The target was a DUF177 domain-containing protein from Nitriliruptoria, possibly a single domain of it, and the starting design was a three-helix minibinder of 64 residues.

Target sequence: MPTSRSPRVLNVNDLLDRPGVSRPLAADFDLPEGLTLPLVDVTDPLRLEAVLESVVEGILVRGTVSANLEVSCARCLSPVRDQLRPEVAELFSDPAGADDPEDIDPGYKIVEGRIDLDTLLRDALAPAVPLAPRCRPDCKGLCPTCGVNRNTTDCDCVEDIRDPRWAALEGVRVDDEGALRRPAAN

Starting design: NRRLRRLMREYMERIVEKIENGEFTAYNPYYLRRLLEEAAKFFGVSFETFVRLLLEVYEEYLRQ

Predicted structure:
Amino acid sequence: MPTSRSPRVLNVNDLLDRPGVSRPLAADFDLPEGLTLPLVDVTDPLRLEAVLESVVEGILVRGTVSANLEVSCARCLSPVRDQLRPEVAELFSDPAGADDPEDIDPGYKIVEGRIDLDTLLRDALAPAVPLAPRCRPDCKGLCPTCGVNRNTTDCDCVEDIRDPRWAALEGVRVDDEGALRRPAAN
Amino acid sequence: NRRLRRLMREYMERIVEKIENGEFTAYNPYYLRRLLEEAAKFFGVSFETFVRLLLEVYEEYLRQ
């Protein structure tokens, strides 16, 4: 099979105004231009396996997005390879038929019988990114004092963290300090 | 944009759950801070706004 990439802009004229009609879509896509995900490097290609379904309100795209990524271990910063497979279910709408056309996200508009998957792909990946990935379940992490990787090197530093849940929030600030307080846990 | 706000709330609920499970520790200082900063950029809000909303989600989580 060819390894070519599909265009992110799809013609959906075959589905417009035909509620209940559907077709499958299984294709590889280039990364959306300028895609940046929190603390994650994503590699080509993105795989979308979905069904495009005509509904009264527009075109519903339902399926999964698969992506390969490299992250840094949250404890020791070592590189970790991982795969994301978030589910998607997003409605593309025609602004001309909408009660409130200004409320439609520009990335989810049907334009001249076409939909652009750029926003759908971005929105699927970002919330699915691992928040605290580990290179292994028992990773010892970096020493908070001297920075050595405790998985490979020992140090004599003394840890002074009494509630590790809150240590991760130290240094987080807002303009209303009364609203940003450590929970009263210990 | 209602859709983007829903995605952001779901993301914040995941962060809150991991905070409560102790998955953000001192072993990598500032990891959570950097994650929150980059997430705010992705969702198109200021860091201050993102953190304020996150704390609201956190308070709701604690009531459950």

The binder's first helix lay along the target's Ala126 to Leu131 stretch, with Arg3 reaching target Glu90. The following loop passed target Arg75, the second helix covered target Leu37 to Leu39, and the third touched target Trp166 and Val172. All structures and binding changes here were computed, not measured. Every swap was made in the binder, and each candidate was built on and compared with the running best.

The first candidate, Arg3→Glu, gave a predicted loss. Arginine had formed a salt bridge with target Glu90 and rested against target Tyr108, whereas the variant could not be placed reliably. Setting one negative charge beside another was the likely cause.

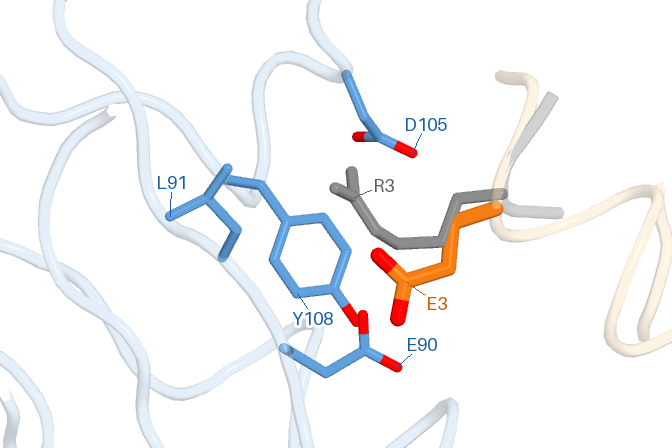
Arg3→Glu overlaid on the earlier pose near target Glu90 and Tyr108, with the old side chain gray, the new one orange and target residues blue. Only one of the repeated predictions is pictured each time, with dashes for its possible hydrogen bonds; the text goes by what most predictions agree on, which may be fewer bonds.

Lys18→Leu with Glu37→Ser brought a large predicted gain and became the running best. Lysine had touched target Leu131, while leucine covered both Leu131 and Ala132, plausibly suiting this nonpolar patch better. Binder Tyr11 also gained a hydrogen bond to the backbone of target Ala126. Position 37 had no lasting contact either way, but the swaps were never separated.

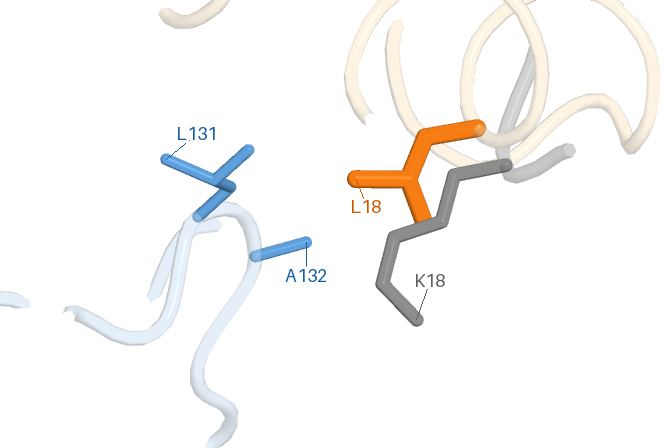
Lys18→Leu beside target Leu131 and Ala132.

Ala26→Gly, Tyr27→Asp and Phe47→Tyr together produced a large predicted loss. Tyr27 had leaned on target Arg75 and shared a backbone hydrogen bond with target Leu142. Aspartate instead formed salt bridges with target Arg75 and Arg150. Position 26 stayed marginal, and position 47 stayed against target Val172. New salt bridges did not guarantee improvement, perhaps because exposed charges are already well satisfied by water.

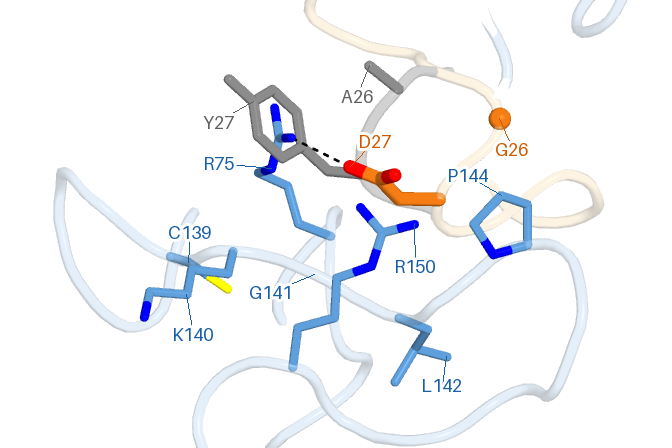
Tyr27→Asp and Ala26→Gly near target Arg75, Leu142 and Arg150.

With Phe47→Leu, predicted binding was essentially unchanged. The ring had rested on target Val172, which leucine only grazed, suggesting that this contact contributed little.

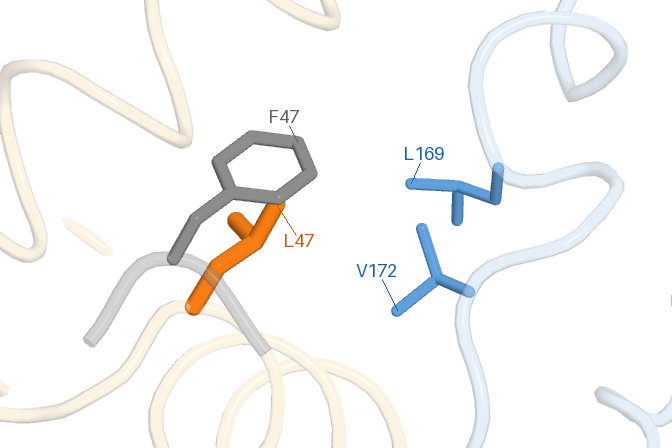
Phe47→Leu near target Leu169 and Val172.

Tyr27→Gly yielded a predicted gain and was carried forward. Glycine gave up the contact with target Arg75 and the backbone hydrogen bond to target Leu142, which it now only brushed. Binder Arg3 regained its salt bridge with target Glu90. The local contacts did not explain the gain, though glycine may have let the loop settle more comfortably.

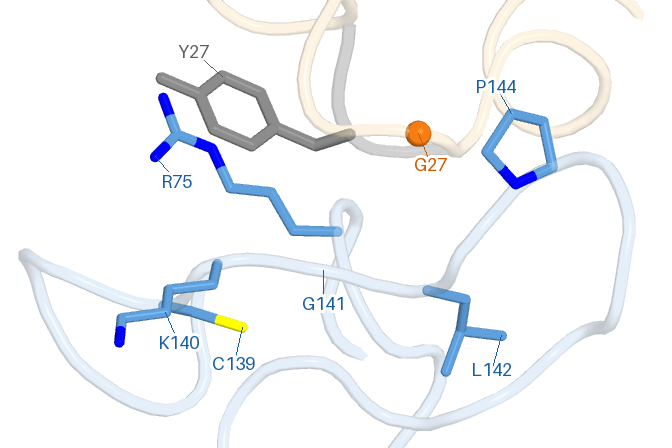
Tyr27→Gly near target Arg75 and Leu142.

Combining Ala26→Pro, Glu38→Gln and Leu62→Ala left the prediction about level. Proline lost alanine's contact with target Arg75. Glutamine stayed on target Pro38 and Leu39 and added a hydrogen bond to the Leu39 backbone, while position 62 remained off the interface. Small effects may have cancelled, and the running best stood.

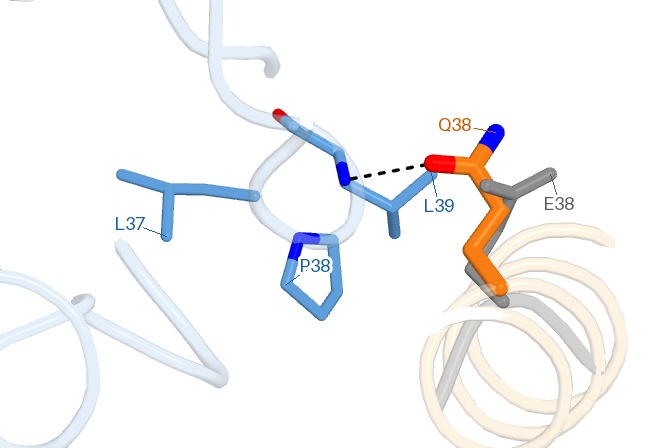
Glu38→Gln beside target Leu37, Pro38 and Leu39.

A large predicted loss followed Glu23→Asp, Leu32→Val and Phe42→Lys. Glu23 had paired with target Arg75 and Arg134, Leu32 had touched target Ala168, and Phe42 had nestled among target Thr36, Leu37, Pro38 and Ala126. The variant had no dependable pose. A charge in that largely nonpolar site was a plausible culprit, although the two shortened side chains could also have mattered.

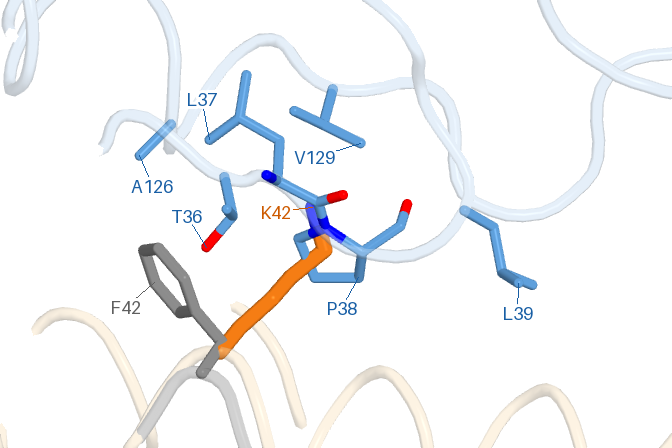
Phe42→Lys overlaid on the earlier pose among target Thr36, Leu37, Pro38 and Ala126.

The candidate carrying Ala26→Pro, Asn28→Gln and Glu38→Gln showed no clear predicted change. Gln28 kept asparagine's contact with target Leu77 and also reached target Leu142, and Gln38 again bonded to the backbone of target Leu39. Proline only skimmed target Arg75, and binder Glu23 lost its salt bridge there, so contacts seemed merely to have been traded.

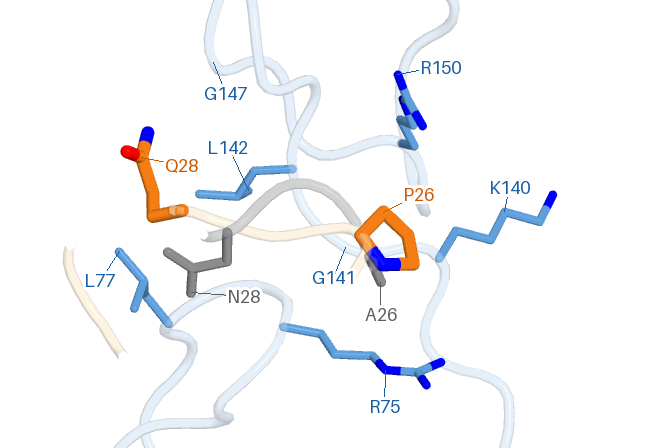
Asn28→Gln and Ala26→Pro near target Arg75, Leu77 and Leu142.

Glu13→Lys alone caused a large predicted loss. Neither side chain made lasting contact with the target, yet binder Leu18, Glu23 and Phe42 each lost a contact. The charge reversal may have acted indirectly, perhaps by disturbing the arginine-rich first helix.

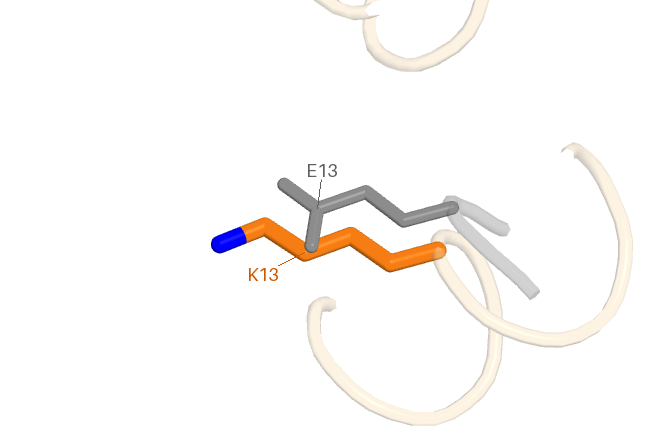
Glu13→Lys, with no target residue close enough to be drawn.

For Ile15→Gln with Arg33→Tyr, the predicted loss was large. Ile15 had only grazed target Leu131, and Arg33 had hydrogen-bonded to the backbone of target Ala168. No trustworthy pose emerged afterwards. Isoleucine may have supported the binder's own core, but losing the arginine could also have been responsible.

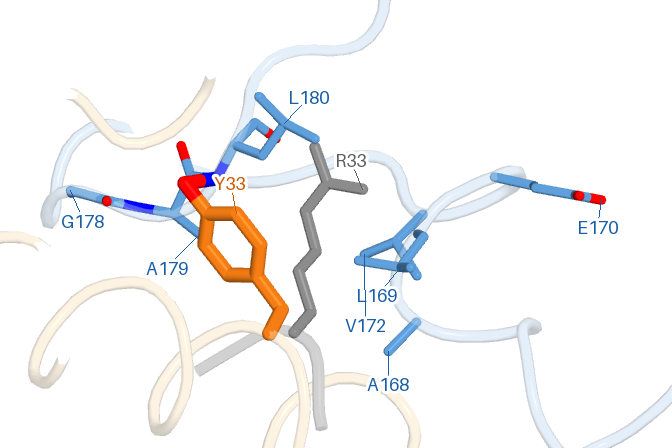
Arg33→Tyr near target Ala168, Leu169 and Val172.

Ile15→Asn and Asn28→Asp led to a large predicted loss. Asn15 touched target Leu131 more closely and bonded to its backbone, while Asp28 left target Leu77. The binder shifted, and its Tyr11 lost both the contact with target Leu131 and the hydrogen bond to target Ala126, apparently a poor exchange.

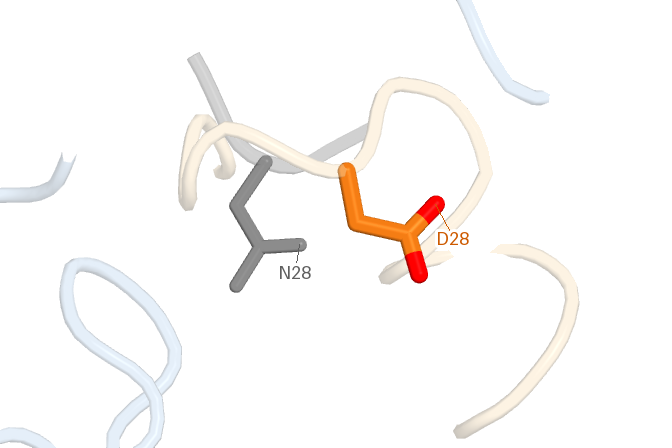
Asn28→Asp, with the old binder overlaid on the new pose and no target residue close enough to be drawn.

Pairing Tyr30→Met with Tyr58→Glu resulted in a predicted loss. Position 30 had no steady contact in either form. Glu58 still lay against target Trp166, but a carboxylate was probably a poorer partner for that ring than tyrosine had been.

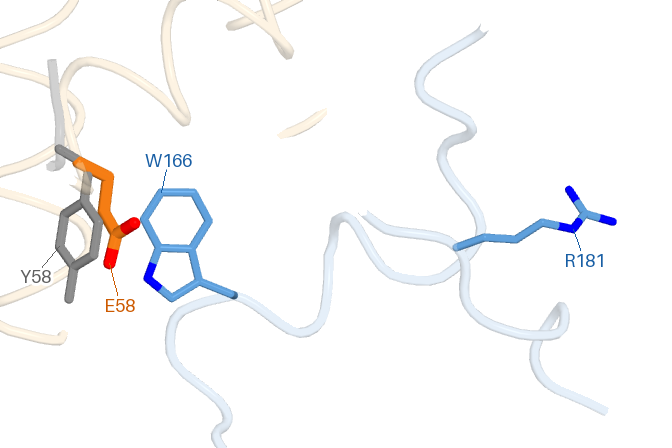
Tyr58→Glu near target Trp166 and Arg181.

Ile15→Leu, Glu23→Asp and Phe24→Asn came with a large predicted loss. Leucine made fuller contact with target Leu131, but the shorter Asp23 reached only Arg134 of the two target arginines, and Asn24 abandoned target Ala132. The pose moved, and binder Tyr11 again lost its hydrogen bond. Reduced nonpolar cover may have contributed, though no swap was isolated.

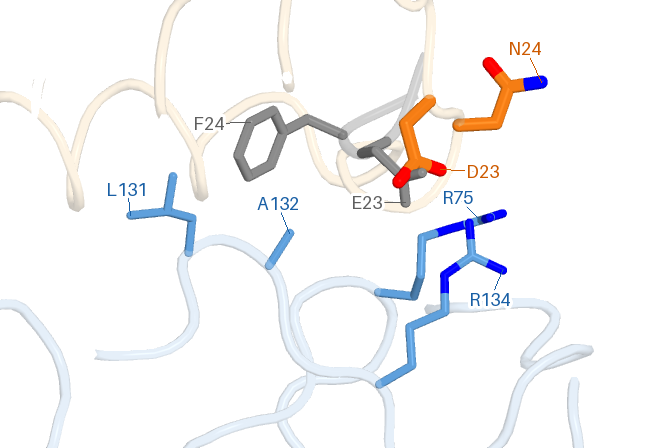
Glu23→Asp and Phe24→Asn near target Arg75, Ala132 and Arg134.

Under Tyr30→Val and Phe42→Ser, the model predicted a large loss. Position 30 remained away from the target. Serine only skimmed target Thr36 and Pro38 and no longer reached target Leu37 or Ala126. Like the earlier lysine result, this suggested that the site needed nonpolar bulk.

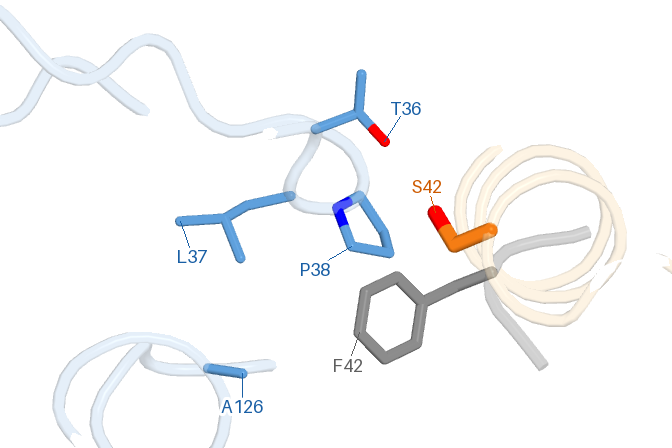
Phe42→Ser near target Thr36, Leu37, Pro38 and Ala126.

Pro29→His, Ala39→Ile and Phe47→Tyr delivered a predicted gain, making this candidate the running best. The pose shifted, and position 29 moved from target Pro144 to Ala168. Isoleucine settled against target Pro38, which alanine had hardly reached, while Tyr47 only brushed target Gly171 and Val172. Binder Tyr31 recovered a hydrogen bond to the backbone of target Leu131. Fuller packing may have helped, but the credit belonged to the set, especially as Tyr47 had also appeared in a losing candidate.

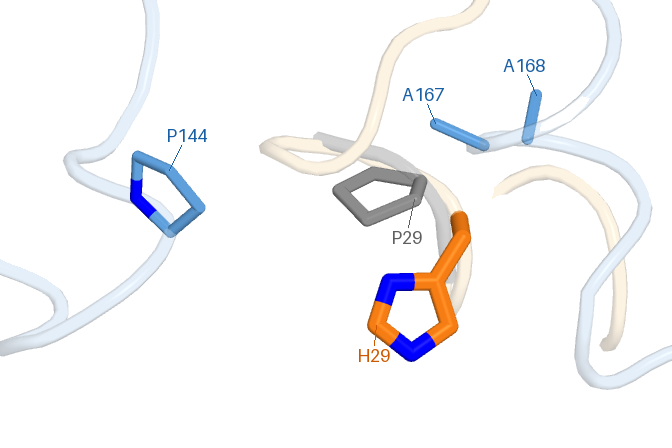
Pro29→His near target Pro144, Ala167 and Ala168.

Leu18→Tyr, Phe24→Leu and Glu38→Arg amounted to a large predicted loss. All kept their partners: position 18 on target Leu131 and Ala132, position 24 on target Ala132, and position 38 on target Pro38 and Leu39. The contacts therefore offered little explanation, though fit or charge may have suffered.

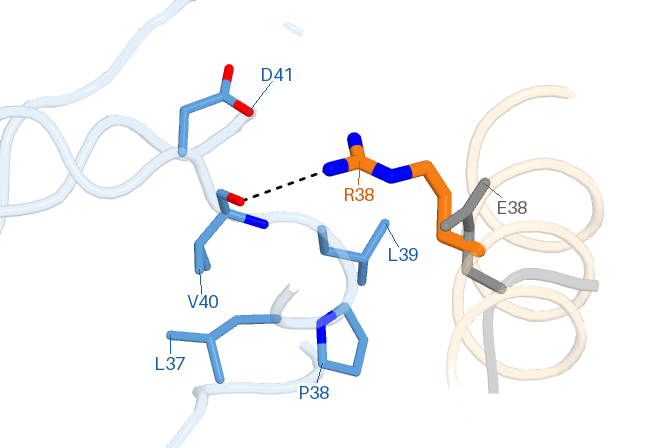
Glu38→Arg beside target Pro38, Leu39 and Asp41.

The overall best thus carried Lys18→Leu, Tyr27→Gly, Pro29→His, Glu37→Ser, Ala39→Ile and Phe47→Tyr. It had a confidently modelled interface and a large predicted gain over the start.

Final design: NRRLRRLMREYMERIVELIENGEFTAGNHYYLRRLLSEIAKFFGVSYETFVRLLLEVYEEYLRQ

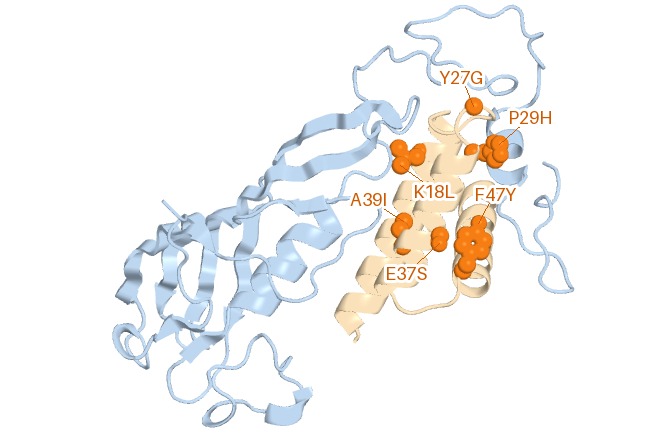
The final complex, with the target pale blue, the binder pale orange and the side chains that differ from the start as orange spheres.

For this target, the predictions favored nonpolar cover of two neighboring patches. Binder Tyr11, Leu18, Phe24 and Leu35 covered the target's Leu131 and Ala132, while binder Ile39 and Phe42 met the target's Pro38 region. Binder Tyr11, Arg14 and Tyr31 added hydrogen bonds to the target's backbone. Around these, the favored design kept a positive side chain at position 3 for target Glu90, glutamates at 20 and 23 for target Arg165 and Arg134, a glycine at 27 and an aromatic ring at 58 for target Trp166.

The predictions argued most directly against reversing the charge at binder positions 3 or 13. With less certainty, because the swaps came in groups, they also disfavored replacing Ile15 or Phe24, shortening Glu23, and putting a small polar or charged residue at 42. Extra polar contacts alone were no assurance of a predicted gain.